The target is nitrogen regulatory protein PII: MKLVKAVIRPEKLYDVMKALEKDGFKGITVMDVVGRGKEGGIQVGDKSYDELAKTLIMIAVEDKQVGKVVEIITKYANTGMFGDGKVFVCQLDEVWTIRTKKKELGVA

Starting nanobody, numbered sequentially along the chain: QVQLQESGGGLVQAGGSLRLSCAVSGIISSINYAYWYRQAPGKQRELVAIILRSGRRIYADSAKGRFTISRDNTKNTVYLQMDNLKPEDTAVYYCNALVRSEFYWGQGTQVTVSS

Here is the predicted structure of the unmutated complex.
Amino acid sequence: MKLVKAVIRPEKLYDVMKALEKDGFKGITVMDVVGRGKEGGIQVGDKSYDELAKTLIMIAVEDKQVGKVVEIITKYANTGMFGDGKVFVCQLDEVWTIRTKKKELGVA
Amino acid sequence: QVQLQESGGGLVQAGGSLRLSCAVSGIISSINYAYWYRQAPGKQRELVAIILRSGRRIYADSAKGRFTISRDNTKNTVYLQMDNLKPEDTAVYYCNALVRSEFYWGQGTQVTVSS
């Protein structure tokens, strides 16, 4: 199992979530975050504090699903401009469902 | 069930102002994100403004300096104050909100700016 963490522009959240749900990925967690990129030498115009605001989404997936999830996120979150964010793919050892107090055998 | 109802649209002369409201009903929790979009005839829907859970506000270039998004959590209502309106602002304006982990849309309200 993998935990996919994506830092995206807040304005892309709807399109990303809709596309993920269409392909059956429904267990999505969303958080407001503040991000600062390390784009040395990039062309960044005058920016308000609001351009640091990003949205973090988290989704647990099976290993073979990672490629599809990353493809969807990068497709629907992309503007081609600096500040589009990043997708992090993390190893996920265990998932426990609080309601049932049980360890999951998979993400489905 | 969560429902969104826009109001406050109408006909206004260029240079005028309107305040749109988006009343969110059927919720136990607060609104997470709220968005205003607009769609002119024959054009694609475009983002106008966002207010985040933190209260941070993000505007499209076309809206900066003229439009202000806000919300009143006690009334579960999102607002769009539109000042110095131009004929190119003529569109159907849609409210979109993230409540819990689901997005909901209103039916839209027509804004018409005459020259």

All structures and binding outcomes here were computed rather than measured.

The first trial made the binder changes Y33->N/R56->W. Against the starting design, the variant lost on predicted affinity. Y33 in CDR1 had packed against target P10, L13, D32 and T55, hydrogen-bonding to the last two, while R56 in CDR2 lay against target A53. The variant could not be placed reliably, but asparagine probably lacked the reach and surface of the ring.

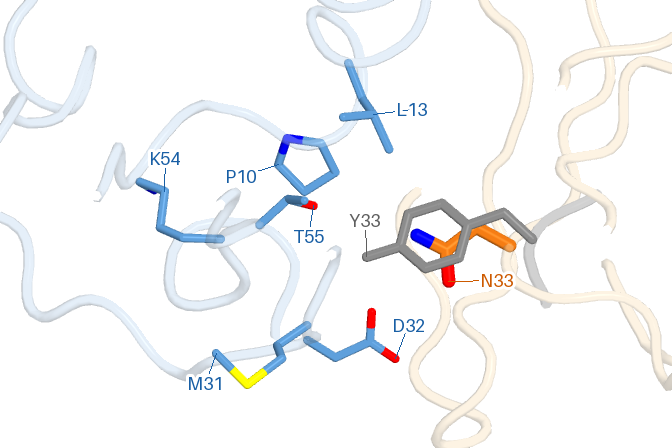
Y33->N near target P10, L13, D32 and T55, with the old side chain gray, the new one orange and target residues blue. Only one of the repeated predictions is pictured each time, with dashes for its possible hydrogen bonds; a bond that most other predictions lack is treated as absent in the text.

Introduced into the starting design, Y33->P/I50->S produced a loss in predicted binding. The binding mode became uncertain. Proline could not supply the tyrosine's hydrogen bonds, and serine offered little to replace the packing of CDR2's I50 on target P10 and E11, so either change could have been responsible.

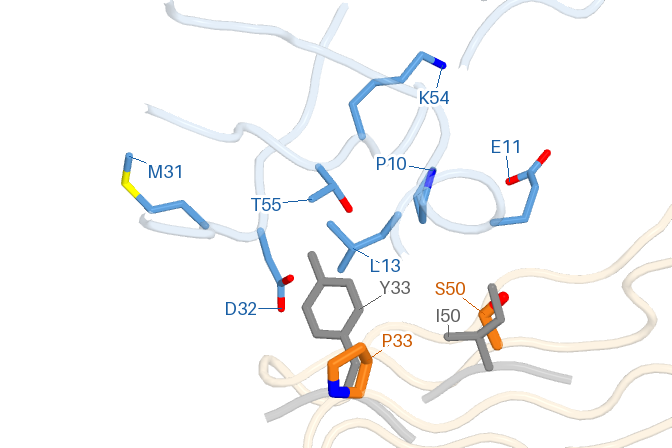
Y33->P/I50->S near target P10, E11, L13 and D32.

The CDR3 pair L98->I/S101->D was a predicted setback. L98 had only grazed target L13, and S101 target M17 and I28. No dependable structure emerged, though a carboxylate may have been unwelcome beside these nonpolar side chains.

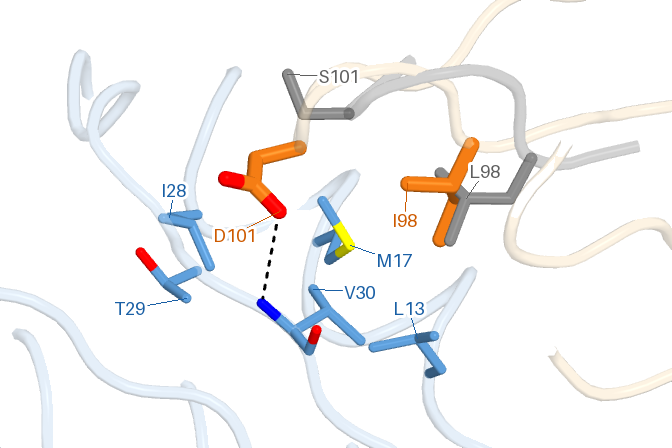
L98->I/S101->D near target L13, M17 and I28.

The CDR2 variant L52->F/R53->M was set against the running best, still the starting design, and its modelled binding was inferior. L52 had rested on target P10, and the backbone of R53 had hydrogen-bonded to target D32. The new arrangement was unresolved, although a rigid phenyl ring may have fitted poorly there.

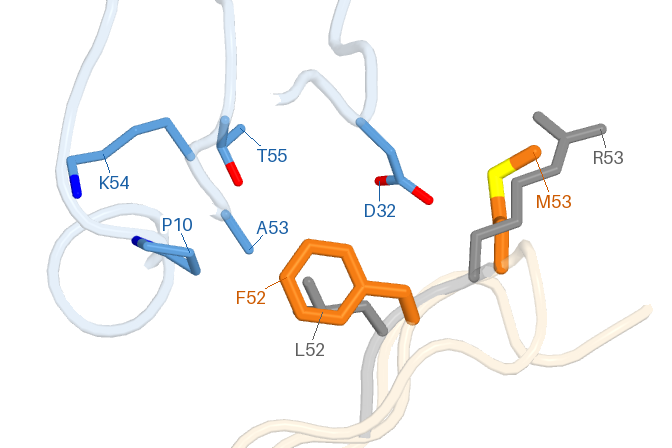
L52->F/R53->M near target P10, D32 and A53.

Against the running best, R53->Y/R56->V won on predicted affinity and was carried forward. Y53 kept the backbone hydrogen bond to target D32, while V56 made lighter contact with target A53 than arginine had. These contacts did not explain the gain.

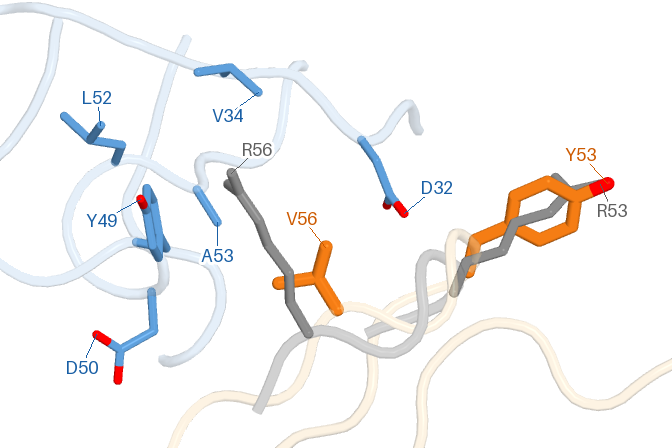
R53->Y/R56->V near target D32, D50 and A53.

Introducing I28->N/R57->T produced no net change in computed binding, and the pair was not kept. Binder position 28 in CDR1 had no persistent contact before or after, and threonine in CDR2 gave up only a marginal contact with target D50. Both sites appeared peripheral.

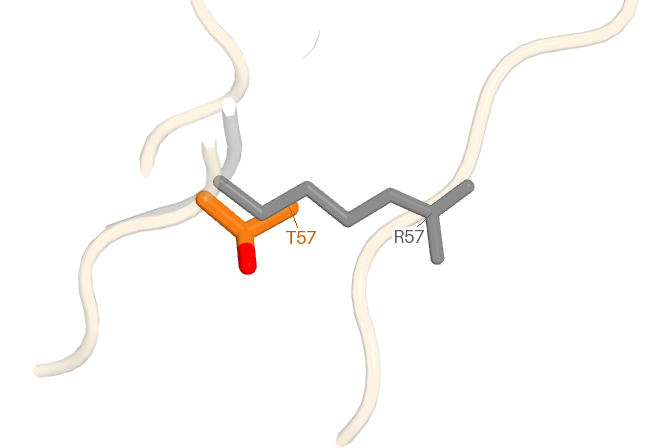
R57->T, with no target residue near enough to be drawn.

For Y35->F/F103->Y, the prediction was a large setback, with no trustworthy placement of the binder. CDR1 lost the hydroxyl that bonded to the backbone of target P10. CDR3 gained one on the ring that had packed against target L13, Y14 and M17, where burying a polar group may have been costly.

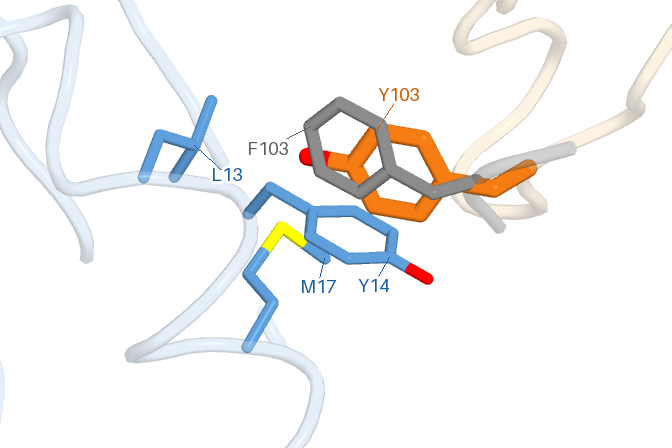
F103->Y near target L13, Y14 and M17.

When S101->M was compared with the running best, its predicted binding was superior, and the change was kept. Serine had scarcely reached target M17 and I28, whereas methionine packed on target M17 and V30. Covering this hydrophobic patch apparently outweighed the loss of packing between binder Y33 and target T55.

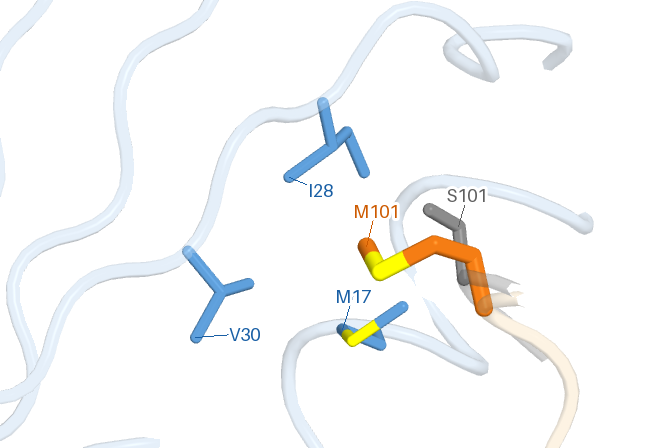
S101->M near target M17, I28 and V30.

The L52->R variant lost heavily on predicted affinity. Leucine had packed between target P10 and D32, and with arginine the complex could not be modelled with confidence. Despite the nearby aspartate, the site seemed to need a nonpolar side chain rather than a long, charged one.

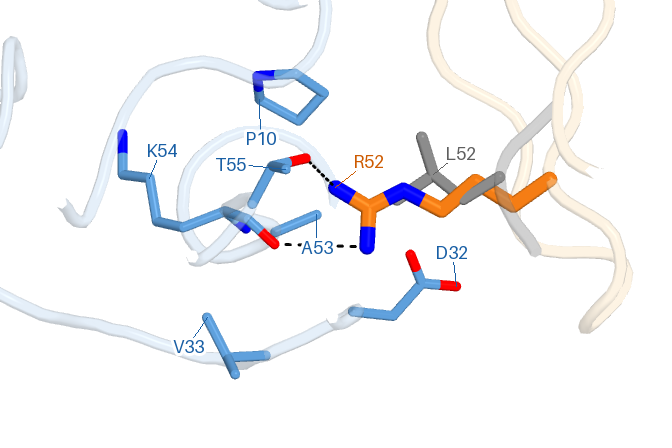
L52->R near target P10, D32 and K54.

Placed in the running best, Y53->S produced a loss in expected binding. The backbone hydrogen bond to target D32 survived, but the tyrosine's packing against that residue disappeared. Serine was probably too small to supply it.

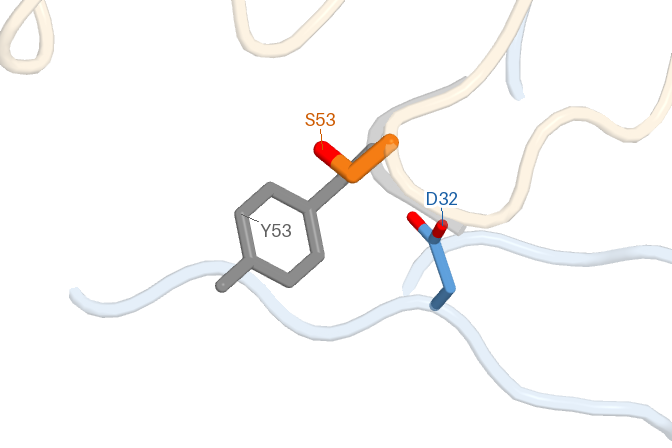
Y53->S beside target D32.

Y35->F/V56->I amounted to a predicted setback. Isoleucine packed on target D50 and A53, which valine had only brushed, but phenylalanine lost the hydrogen bond to the backbone of target P10 and made only faint contact with target P10 and E11. The missing bond was the likelier cause.

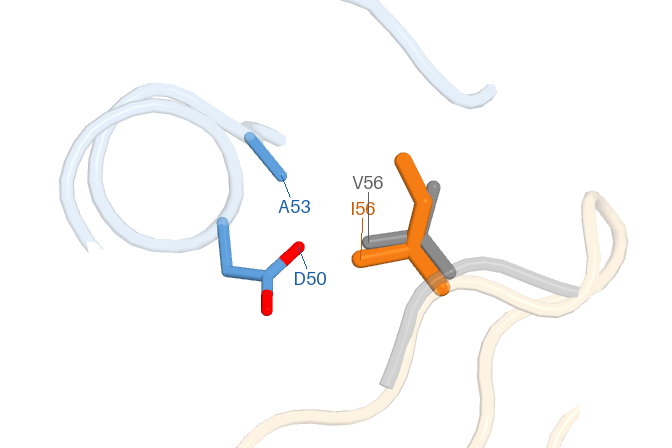
V56->I near target D50 and A53.

The S54->P/N96->D variant was set against the running best, and its computed binding was far inferior, with no clear binding mode. S54 in CDR2 had packed on target D32 and hydrogen-bonded to it through both backbone and side chain, and proline could donate neither bond. The role of the new charge at CDR3 position 96, previously just within reach of target Y14, could not be separated.

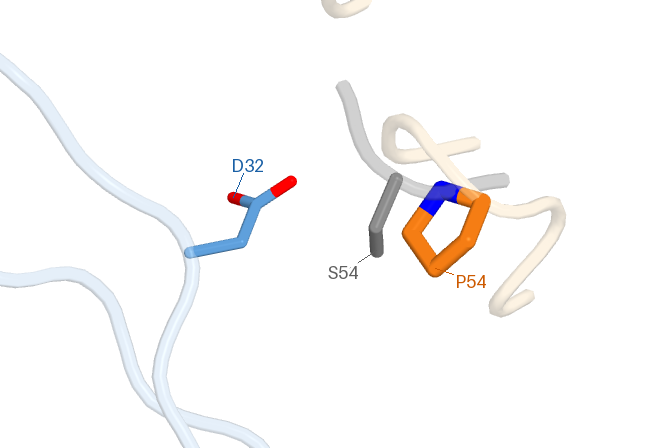
S54->P beside target D32.

Against the running best, Y35->N/L52->T lost by a wide margin on predicted affinity. N35 made no lasting contact, forfeiting the bond to target P10. T52 gained a hydrogen bond to target D32 but no longer packed on P10, and binder Y33 stopped packing on D32. The new bond evidently could not offset these losses.

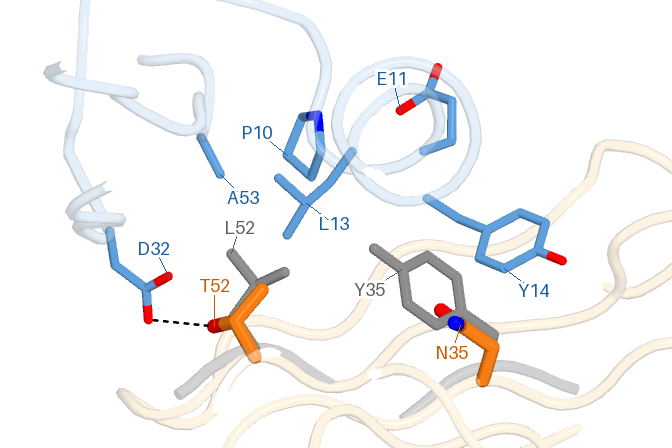
Y35->N/L52->T near target P10, E11 and D32.

Introduced together, I50->L/L52->M produced a gain in predicted binding and were carried forward. L50 preserved the packing on target P10 and E11. M52 retained target P10 and D32 and also reached target A53, suggesting that a flexible nonpolar chain filled the site better, although neither change was tested alone.

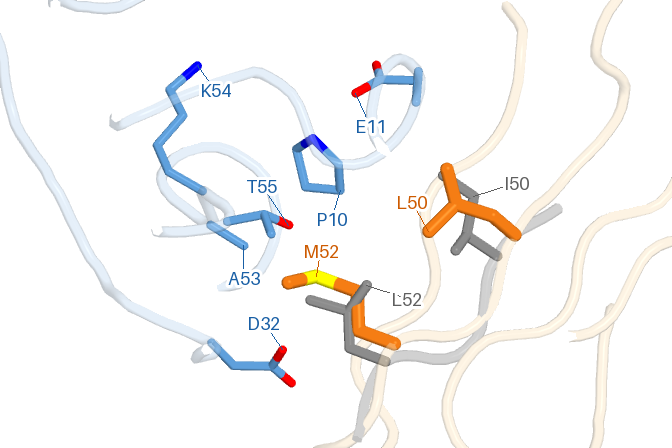
I50->L/L52->M near target P10, E11, D32 and A53.

Y53->V/I58->L was neutral for predicted binding and was not adopted. V53 kept the backbone bond to target D32, so tyrosine did not appear essential. L58 in CDR2 added target D50 to its packing on target P10, while binder Y33 lost its packing on D32, and these effects may have cancelled.

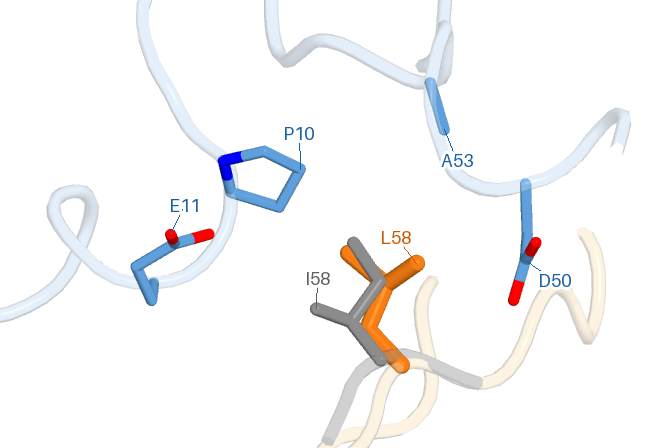
I58->L near target P10 and D50.

The G55->D/I58->K variant was compared with the running best, and its modelled binding was superior, so both changes were kept. K58 traded packing on target P10 for a salt bridge with target E11, despite lying near the positive target K54. Binder V56 also settled against target A53. CDR2 position 55 had no sustained contact with either residue in place, making the salt bridge the more plausible, though unproven, source of the gain.

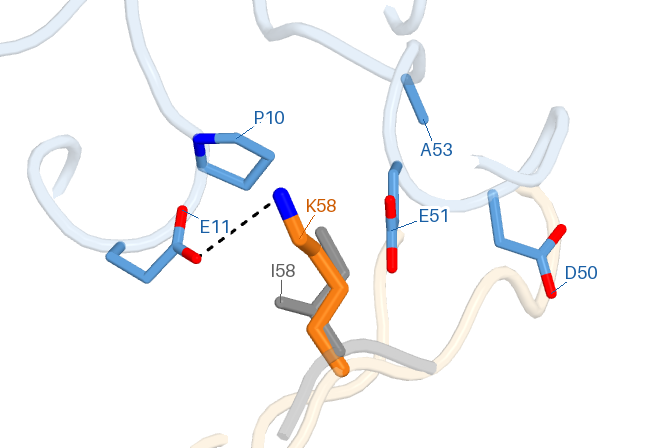
I58->K near target P10, E11 and D50.

Against the running best, Y33->M/N96->F lost substantially on predicted affinity. Y33 had packed on target L13, V30 and D32 and hydrogen-bonded to target D32 and T55, whereas methionine only skimmed target P10, L13 and T55. F96 packed on target Y14, but framework W105 lost its packing and hydrogen bond there, possibly because the new ring displaced it.

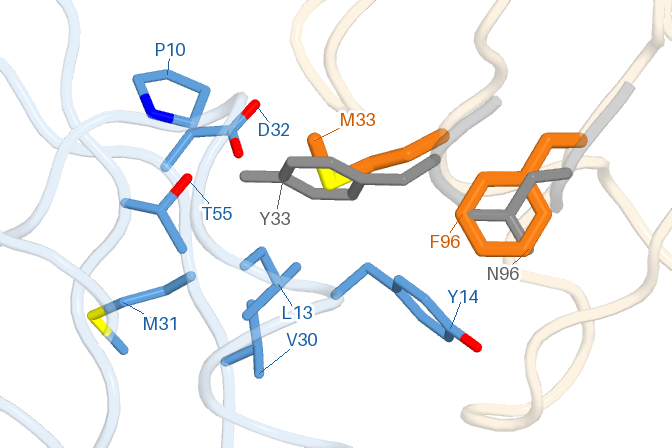
Y33->M/N96->F near target L13, Y14, D32 and T55.

The best design overall carried I50->L/L52->M/R53->Y/G55->D/R56->V/I58->K/S101->M. Its interface was modelled with confidence, and its predicted binding far exceeded that of the starting design.

Final sequence: QVQLQESGGGLVQAGGSLRLSCAVSGIISSINYAYWYRQAPGKQRELVALIMYSDVRKYADSAKGRFTISRDNTKNTVYLQMDNLKPEDTAVYYCNALVRMEFYWGQGTQVTVSS

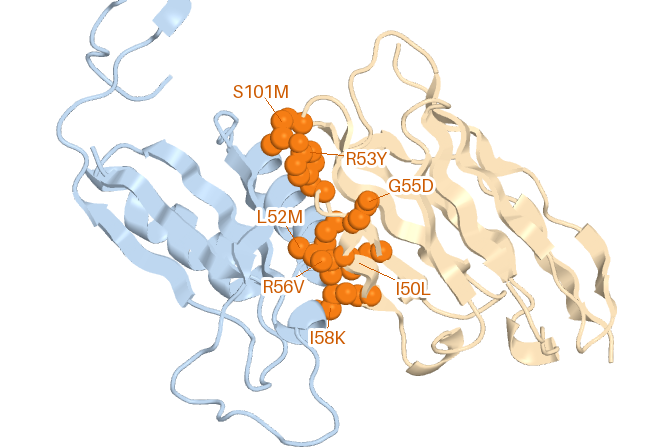
The final complex, with the target pale blue, the binder pale orange and side chains that differ from the start as orange spheres.

The predictions favored keeping the binder's hydrogen-bonding groups: Y33 for target D32 and T55, Y35 for the backbone of target P10, and S54 and the backbone of position 53 for target D32. Every variant that replaced Y33, Y35 or S54 fared worse, though each carried a second change.

Around these, the predictions favored nonpolar packing: L47 and L50 against the helical stretch at target P10 and E11, M52 between target P10, D32 and A53, and more bulk than serine at binder position 53. On the CDR3 side, L98, M101 and F103 covered target L13, Y14, M17 and V30, with W105 also holding Y14. Lysine at binder position 58 complemented target E11. The predictions argued against arginine at position 52 and serine at 53 and, less certainly because the changes were paired, against small polar residues at 50 or 52, new polar groups at 101 or 103, and a bulky ring at 96.